# Substitutions in a minibinder against a SecC motif-containing protein

The target was a SecC motif-containing protein from Opitutae, possibly a single domain of it.

Target sequence: MIDDSRKSNSIRMSEYAGPESVKTEEPLCPCGSDKSHSDCCGPFIQRIVKPSTAEALMRSRYRAYVMNTIDYLEETTHPKSRNRDTRRELENTLSEIGWIGLRVTGVVGGGPSDKSGKVSLVADYIVGGSPKSHRERSRFKRYRGEWKYLDDQGSQEEMDGSD

Starting binder sequence: MTEREREVEARVAALFAPHFAELDREIEAYAELGGRAGDRAYQRRAVRSFREALAGVTDPDVRERALEVFLAKAEELFKRLFRRMRRLRRERQ

All structures and binding effects described here were predicted by computation, and none was measured experimentally.

## Binder helices 2 and 3 around target Ile100

The first mutant was R40I+V47I+F70W+F82D. In the starting design, which served as the template, binder Arg40 grazed target Ser95 and Glu96. Binder Val47 lay against target Gly98 and Ile100, Phe70 against Ile100, and Phe82 against Gly128 and Gly129. Taken together, the substitutions appeared to disfavor predicted binding. The mutant could not be placed reliably on the target. Two larger side chains may have crowded the space around Ile100.

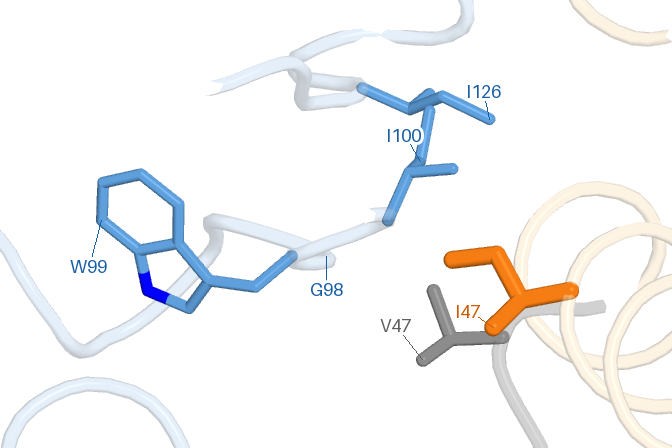
V47I near target Gly98, Trp99, Ile100 and Ile126, with the old side chain gray, the new one orange and target residues blue. These views use one predicted model apiece and draw its polar contacts as dashes; a bond that most other predictions lack is treated as absent in the text.

F50I+F78A replaced two binder rings, Phe50 on target Ile100 and Phe78 on target Ile126 and Gly129. The computed verdict was reduced binding. No dependable binding mode emerged, perhaps because both smaller side chains covered less nonpolar surface.

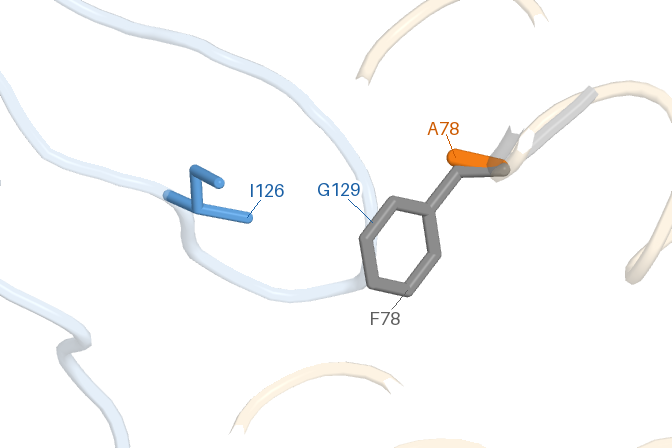
F78A, laid onto the template's pose, near target Ile126 and Gly129.

V47T+F50W altered both helix 2 residues that rested on target Ile100. Judged against the template, its predicted hold was much looser. Its position was uncertain, but a hydroxyl and a bulkier ring plausibly fitted this nonpolar patch poorly.

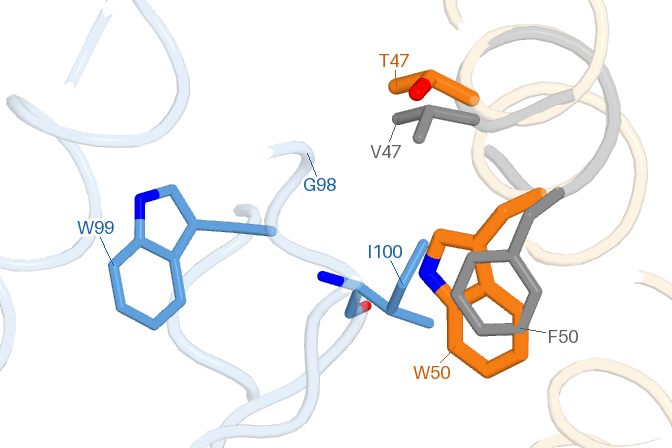
V47T+F50W, laid onto the template's pose, near target Gly98, Trp99 and Ile100.

F70R+L71F approached the same patch from helix 3, where binder Phe70 touched target Ile100 and Leu71 touched Ile100, Asp124 and Pro131. The mutant was modelled to engage the target far less strongly than the template did. It had no well-defined placement. Burying a charge beside Ile100 would probably be costly, although the larger ring at position 71 could also have interfered.

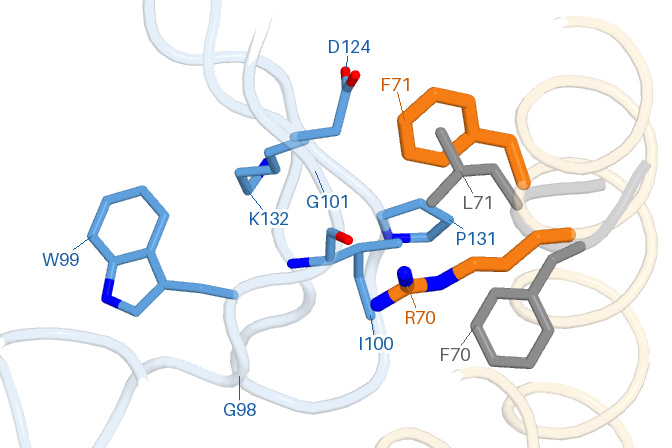
F70R+L71F, laid onto the template's pose, near target Ile100, Asp124 and Pro131.

R40Q+F70H+A74N+E75A again changed binder Arg40, near target Glu96, and Phe70, on target Ile100. It also replaced Ala74, which brushed target Ile126, and Glu75, which lay on target Pro131. This set was expected to weaken the complex greatly. No trustworthy structure resulted, though added polarity near the two isoleucines was a possible cause.

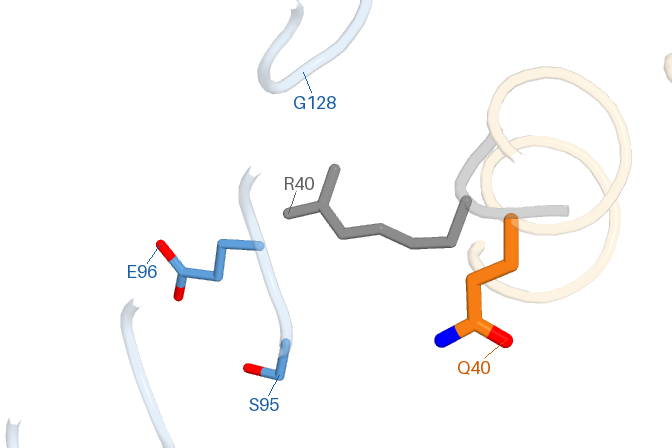
R40Q, laid onto the template's pose, near target Ser95, Glu96 and Gly128.

## Binder position 43 and the loop beside target Leu28

In Q43E+G56Y, the original binder Gln43 had hydrogen-bonded to the backbone of target Glu96, Ile126 and Gly128, while loop residue Gly56 had scarcely reached target Leu28. Taken as a pair, the substitutions appeared to favor predicted binding strongly, and the mutant became the template.

The binder shifted, and its Tyr56 lay along target Glu25, Glu26 and Pro27. Glu43 contacted target Ile126 and Val127 and bonded to the backbone of Val127 and Gly128. Binder Ala55 gained a backbone-to-backbone hydrogen bond with target Leu28, while the contacts of Glu75 with Pro131 and Phe82 with Gly129 were lost. The tyrosine probably helped by covering surface that glycine could not reach, although it was not tested alone.

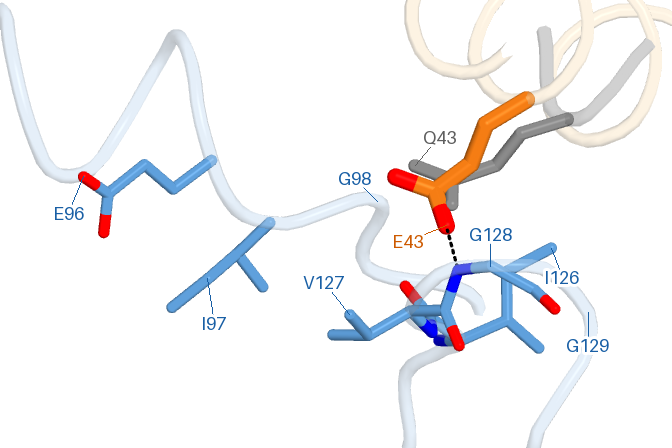
Q43E near target Glu96, Ile126, Val127 and Gly128.

E43Q+E75D reversed the substitution facing target Ile126 to Gly128 and shortened binder Glu75, which now only skimmed target Gly129. The computed verdict was improved binding, and this mutant became the template. Gln43 recovered its three backbone hydrogen bonds, binder Arg36 formed a salt bridge with target Glu96, and Asp75 remained peripheral. An amide can both donate and accept hydrogen bonds, so it likely suited this exposed backbone better than a carboxylate. This also pointed to Tyr56 as the source of the preceding gain.

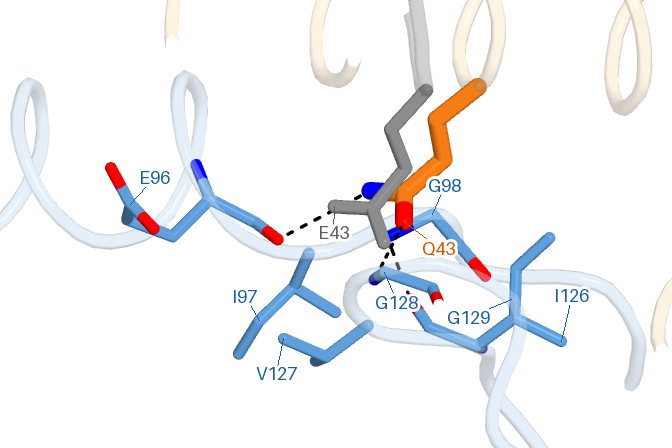
E43Q near target Glu96, Gly98, Ile126, Val127 and Gly128.

R44F+F50S+A55Y+R63E changed binder Arg44, marginally touching target Ser95; Phe50, on target Ile100; Ala55, against target Pro27 and Leu28; and Arg63, salt-bridged to target Asp34. Relative to the template, its predicted hold was far looser. The binding mode was unresolved. Loss of the Phe50 ring and repulsion between Glu63 and Asp34 were both plausible contributors.

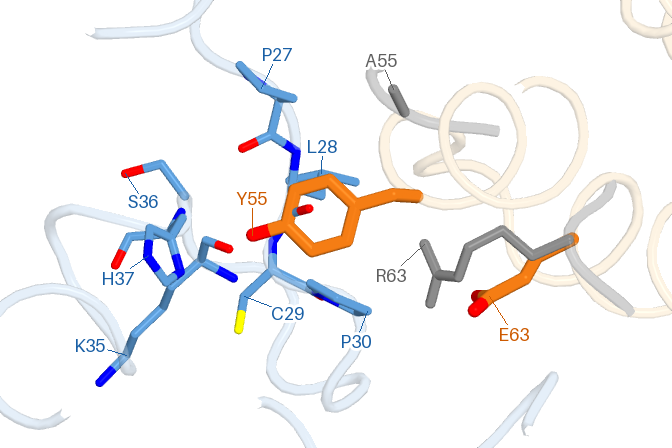
A55Y+R63E, laid onto the template's pose, near target Pro27, Leu28 and Pro30.

T58S+P60S replaced binder Thr58, which rested on target Leu28, and Pro60, which made no persistent contact. The mutant was predicted to engage the target much less strongly than the template did. It could not be positioned with confidence, and the contacts did not explain so large an effect. Removing proline may have loosened the start of helix 3.

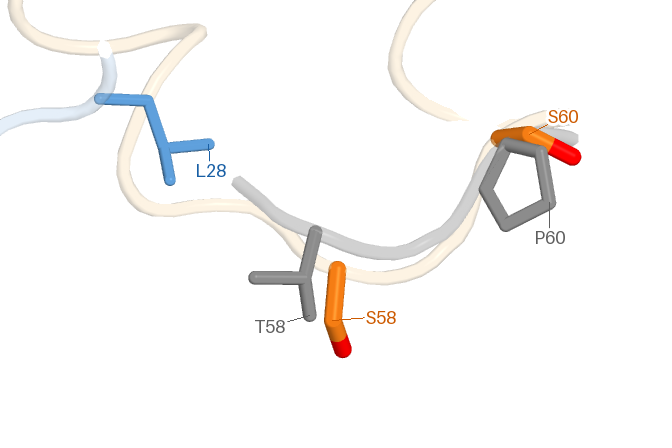
T58S+P60S, laid onto the template's pose, near target Leu28.

V57N+R63F+F70L+F82M removed binder Arg63, the partner of target Asp34. It also changed Val57, Phe70 and Phe82, which lightly touched target Leu28, Ile100 and Gly128, respectively. The combination was expected to weaken the complex substantially. No reliable arrangement was found, though the lost charge pair may have contributed.

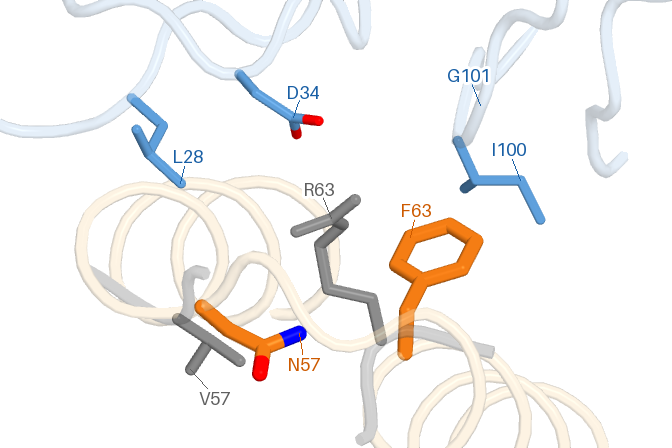
V57N+R63F, laid onto the template's pose, near target Leu28, Asp34 and Ile100.

## Binder helix 3 and the target's strands

R51Q+L71I+F78Y+F82H altered binder Arg51, on target Pro30 and Val66; Leu71, on target Ile100 and Pro131; Phe78, on target Gly128 and Gly129; and Phe82, at the edge of Gly128. Together, these appeared to disfavor predicted binding strongly. Ile71 and Tyr78 kept the old contacts, but Gln51 lost Val66 and His82 had no stable partner. Binder Arg36 and Arg40 lost their salt bridges to target Glu96, and Gln43 lost its bond to Ile126, suggesting that the disturbance spread along helix 2.

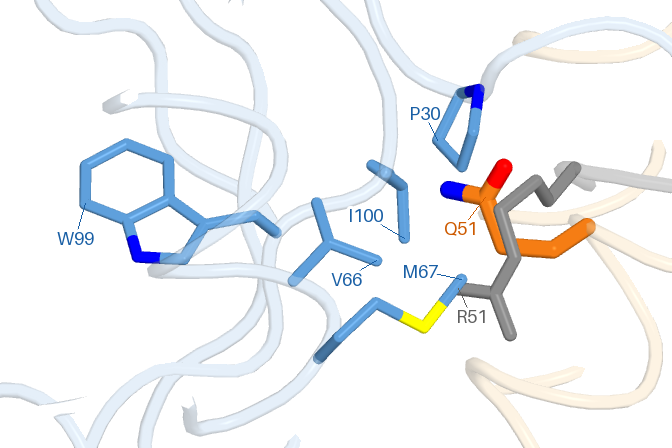
R51Q near target Pro30, Val66 and Trp99.

L67S+F82R replaced binder Leu67, which lay on target Ile100, and Phe82, which grazed target Gly128. The computed verdict was reduced binding. Arg82 hydrogen-bonded to the Gly128 backbone, but Ser67 only brushed target Ile100 and Asp124, and binder Thr58 lost its packing on target Leu28. The new bond apparently did not repay the lost nonpolar contact.

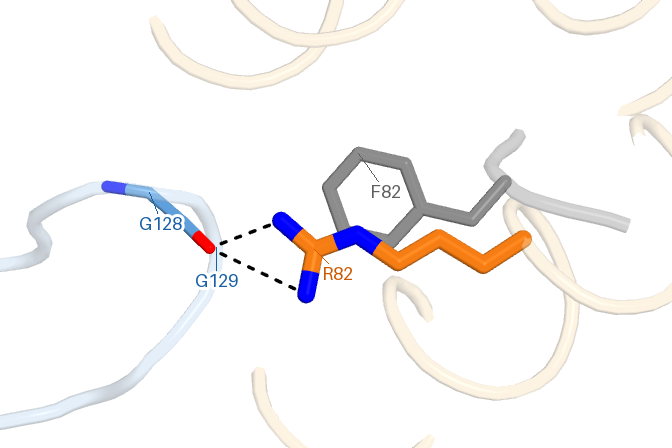
F82R near target Gly128 and Gly129.

A46L+T58S+E64N+L67S changed binder Ala46 and Glu64, neither in regular contact, along with Thr58, on target Leu28, and Leu67, on target Ile100. Judged against the template, its predicted hold was firmer, and it became the new template.

This time Ser67 hydrogen-bonded to target Asp124. Asn64 lay against target Arg103, while Leu46 just reached Ile126 and Ser58 skimmed Leu28 and Asp34. Binder Tyr56 gained a bond to the target Glu25 backbone and Phe78 regained Ile126, although Gln43 lost its bond to Gly128, Val47 left Ile100 and Arg51 left Pro30. Both serines had appeared in unfavorable mutants, so their value probably depended on the accompanying substitutions. No single change could be credited.

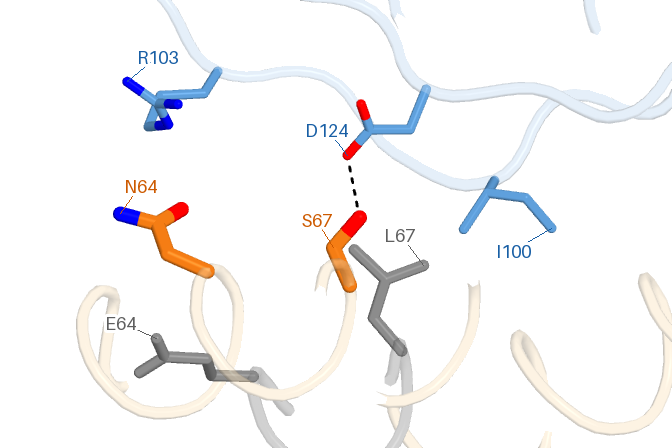
E64N+L67S near target Ile100, Arg103 and Asp124.

F50K+F82R put positive charges in place of binder Phe50, on target Ile100, and Phe82, now on target Gly129. The mutant was modelled to engage the target far less strongly than the template did. Lys50 still touched Ile100 and Arg82 again bonded to the Gly128 backbone, but the bond from binder Ser67 to target Asp124 disappeared. Binder Arg51 also came close to a like charge. Lysine was probably a poor substitute for a ring on this nonpolar surface.

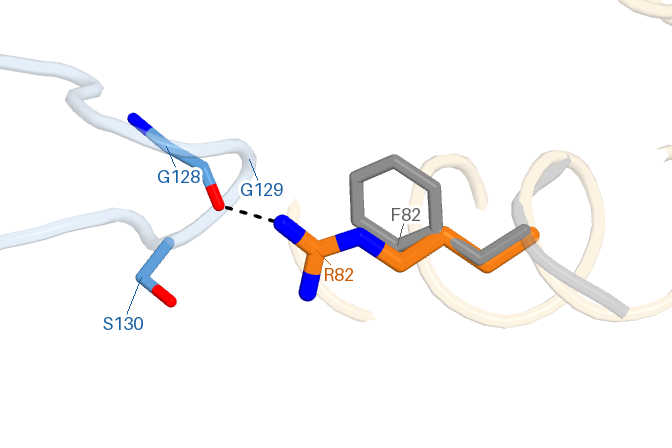
F82R near target Gly128, Gly129 and Ser130, with the old binder laid onto the new pose.

## Binder helix 2 near target Glu96

R40E+Q43H changed binder Arg40, salt-bridged to target Glu96, and Gln43, which bonded to the backbone of target Glu96 and Ile126. The pair was expected to weaken the complex greatly. No credible placement was obtained. Glu40 would likely repel Glu96, and histidine might not reproduce the glutamine's bonding geometry.

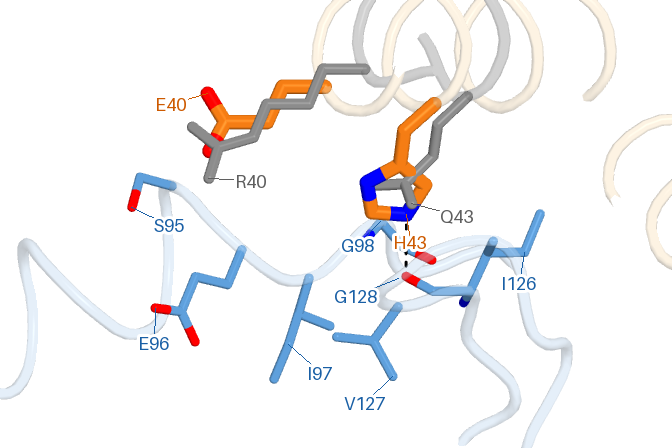
R40E+Q43H near target Glu96, Gly98 and Ile126.

Q43R+R63T replaced the same glutamine along with binder Arg63, which now touched target Gly32 and bonded to its backbone. Taken together, the two appeared to disfavor predicted binding strongly. Arg43 lay against target Glu96, Ile97, Gly98 and Ile126 without the backbone bonds, and Thr63 had no lasting contact. Binder Tyr56 also lost target Glu26, and Ser67 lost its bond to Asp124. The added packing seemingly could not replace these hydrogen bonds.

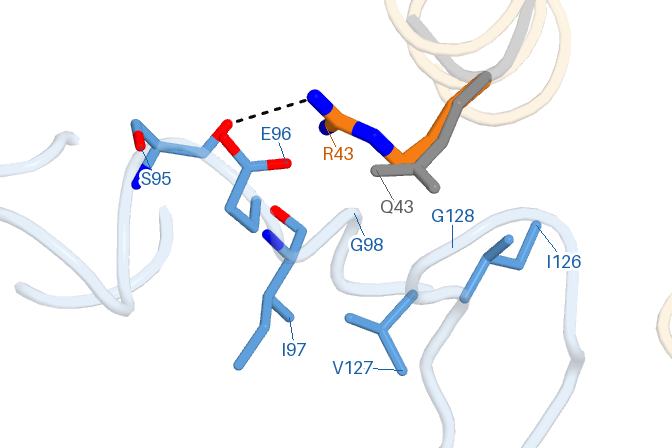
Q43R near target Glu96, Ile97, Gly98 and Ile126.

Q43N+Y56L shortened binder Gln43, with its bonds to target Glu96 and Ile126, and replaced Tyr56, which covered target Glu25 to Pro27 and bonded to the Glu25 backbone. The computed verdict was greatly reduced binding. The mutant's position remained uncertain. Asparagine may have been too short to bridge the target's strands, and leucine offered neither a flat ring nor a hydroxyl.

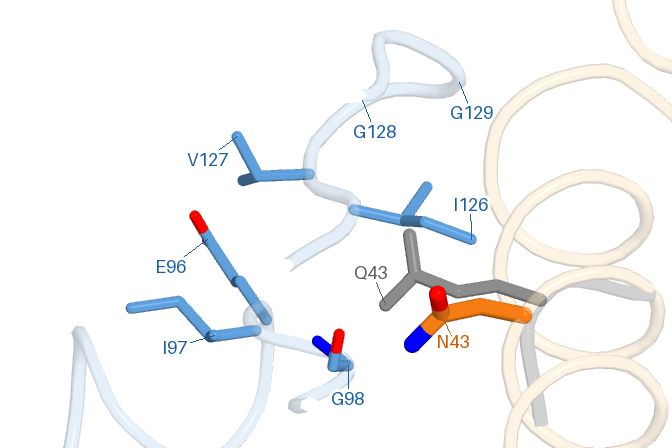
Q43N, laid onto the template's pose, near target Glu96, Ile126 and Gly128.

## The complete interface

The best design carried A46L+G56Y+T58S+E64N+L67S+E75D relative to the start. It was predicted to bind far better than the starting design, and its interface was modelled with confidence.

Final binder sequence: MTEREREVEARVAALFAPHFAELDREIEAYAELGGRAGDRAYQRRLVRSFREALAYVSDPDVRNRASEVFLAKADELFKRLFRRMRRLRRERQ

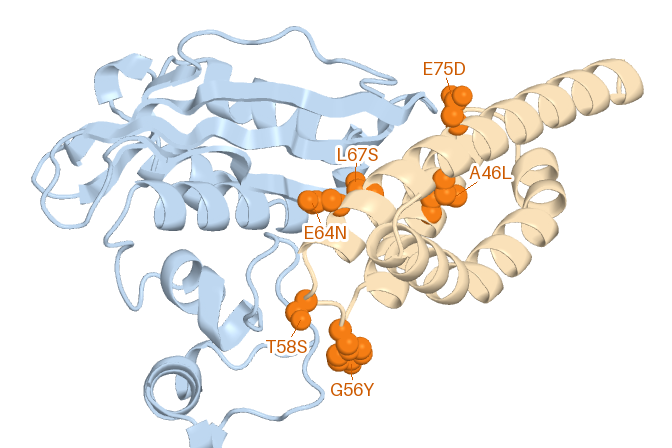
The whole final complex, with the target pale blue, the binder pale orange and side chains that differ from the start as orange spheres.

The predictions favored a nonpolar center, with binder Val47 on target Gly98, Phe50 and Phe70 on Ile100, Leu71 on Asp124 and Pro131, and Phe78 and Phe82 over the region of Ile126 and Gly129. In the binder loop, they favored tyrosine at 56 along target Glu25 to Pro27, beside the backbone bond from Ala55 to Leu28.

Around this center, they favored specific polar partners: binder Arg40 for target Glu96, Gln43 for the backbone of Glu96 and Ile126, and Arg63 for the loop containing Gly32 and Asp34. Binder Ser67 suited target Asp124 in the mutant that also placed Asn64 against Arg103.

The predictions argued against charged or smaller side chains at binder positions 50 and 70, acids at 40 and 63, and replacement of Gln43 or Phe82. Because every mutant combined several substitutions, these preferences remained inferences about individual positions.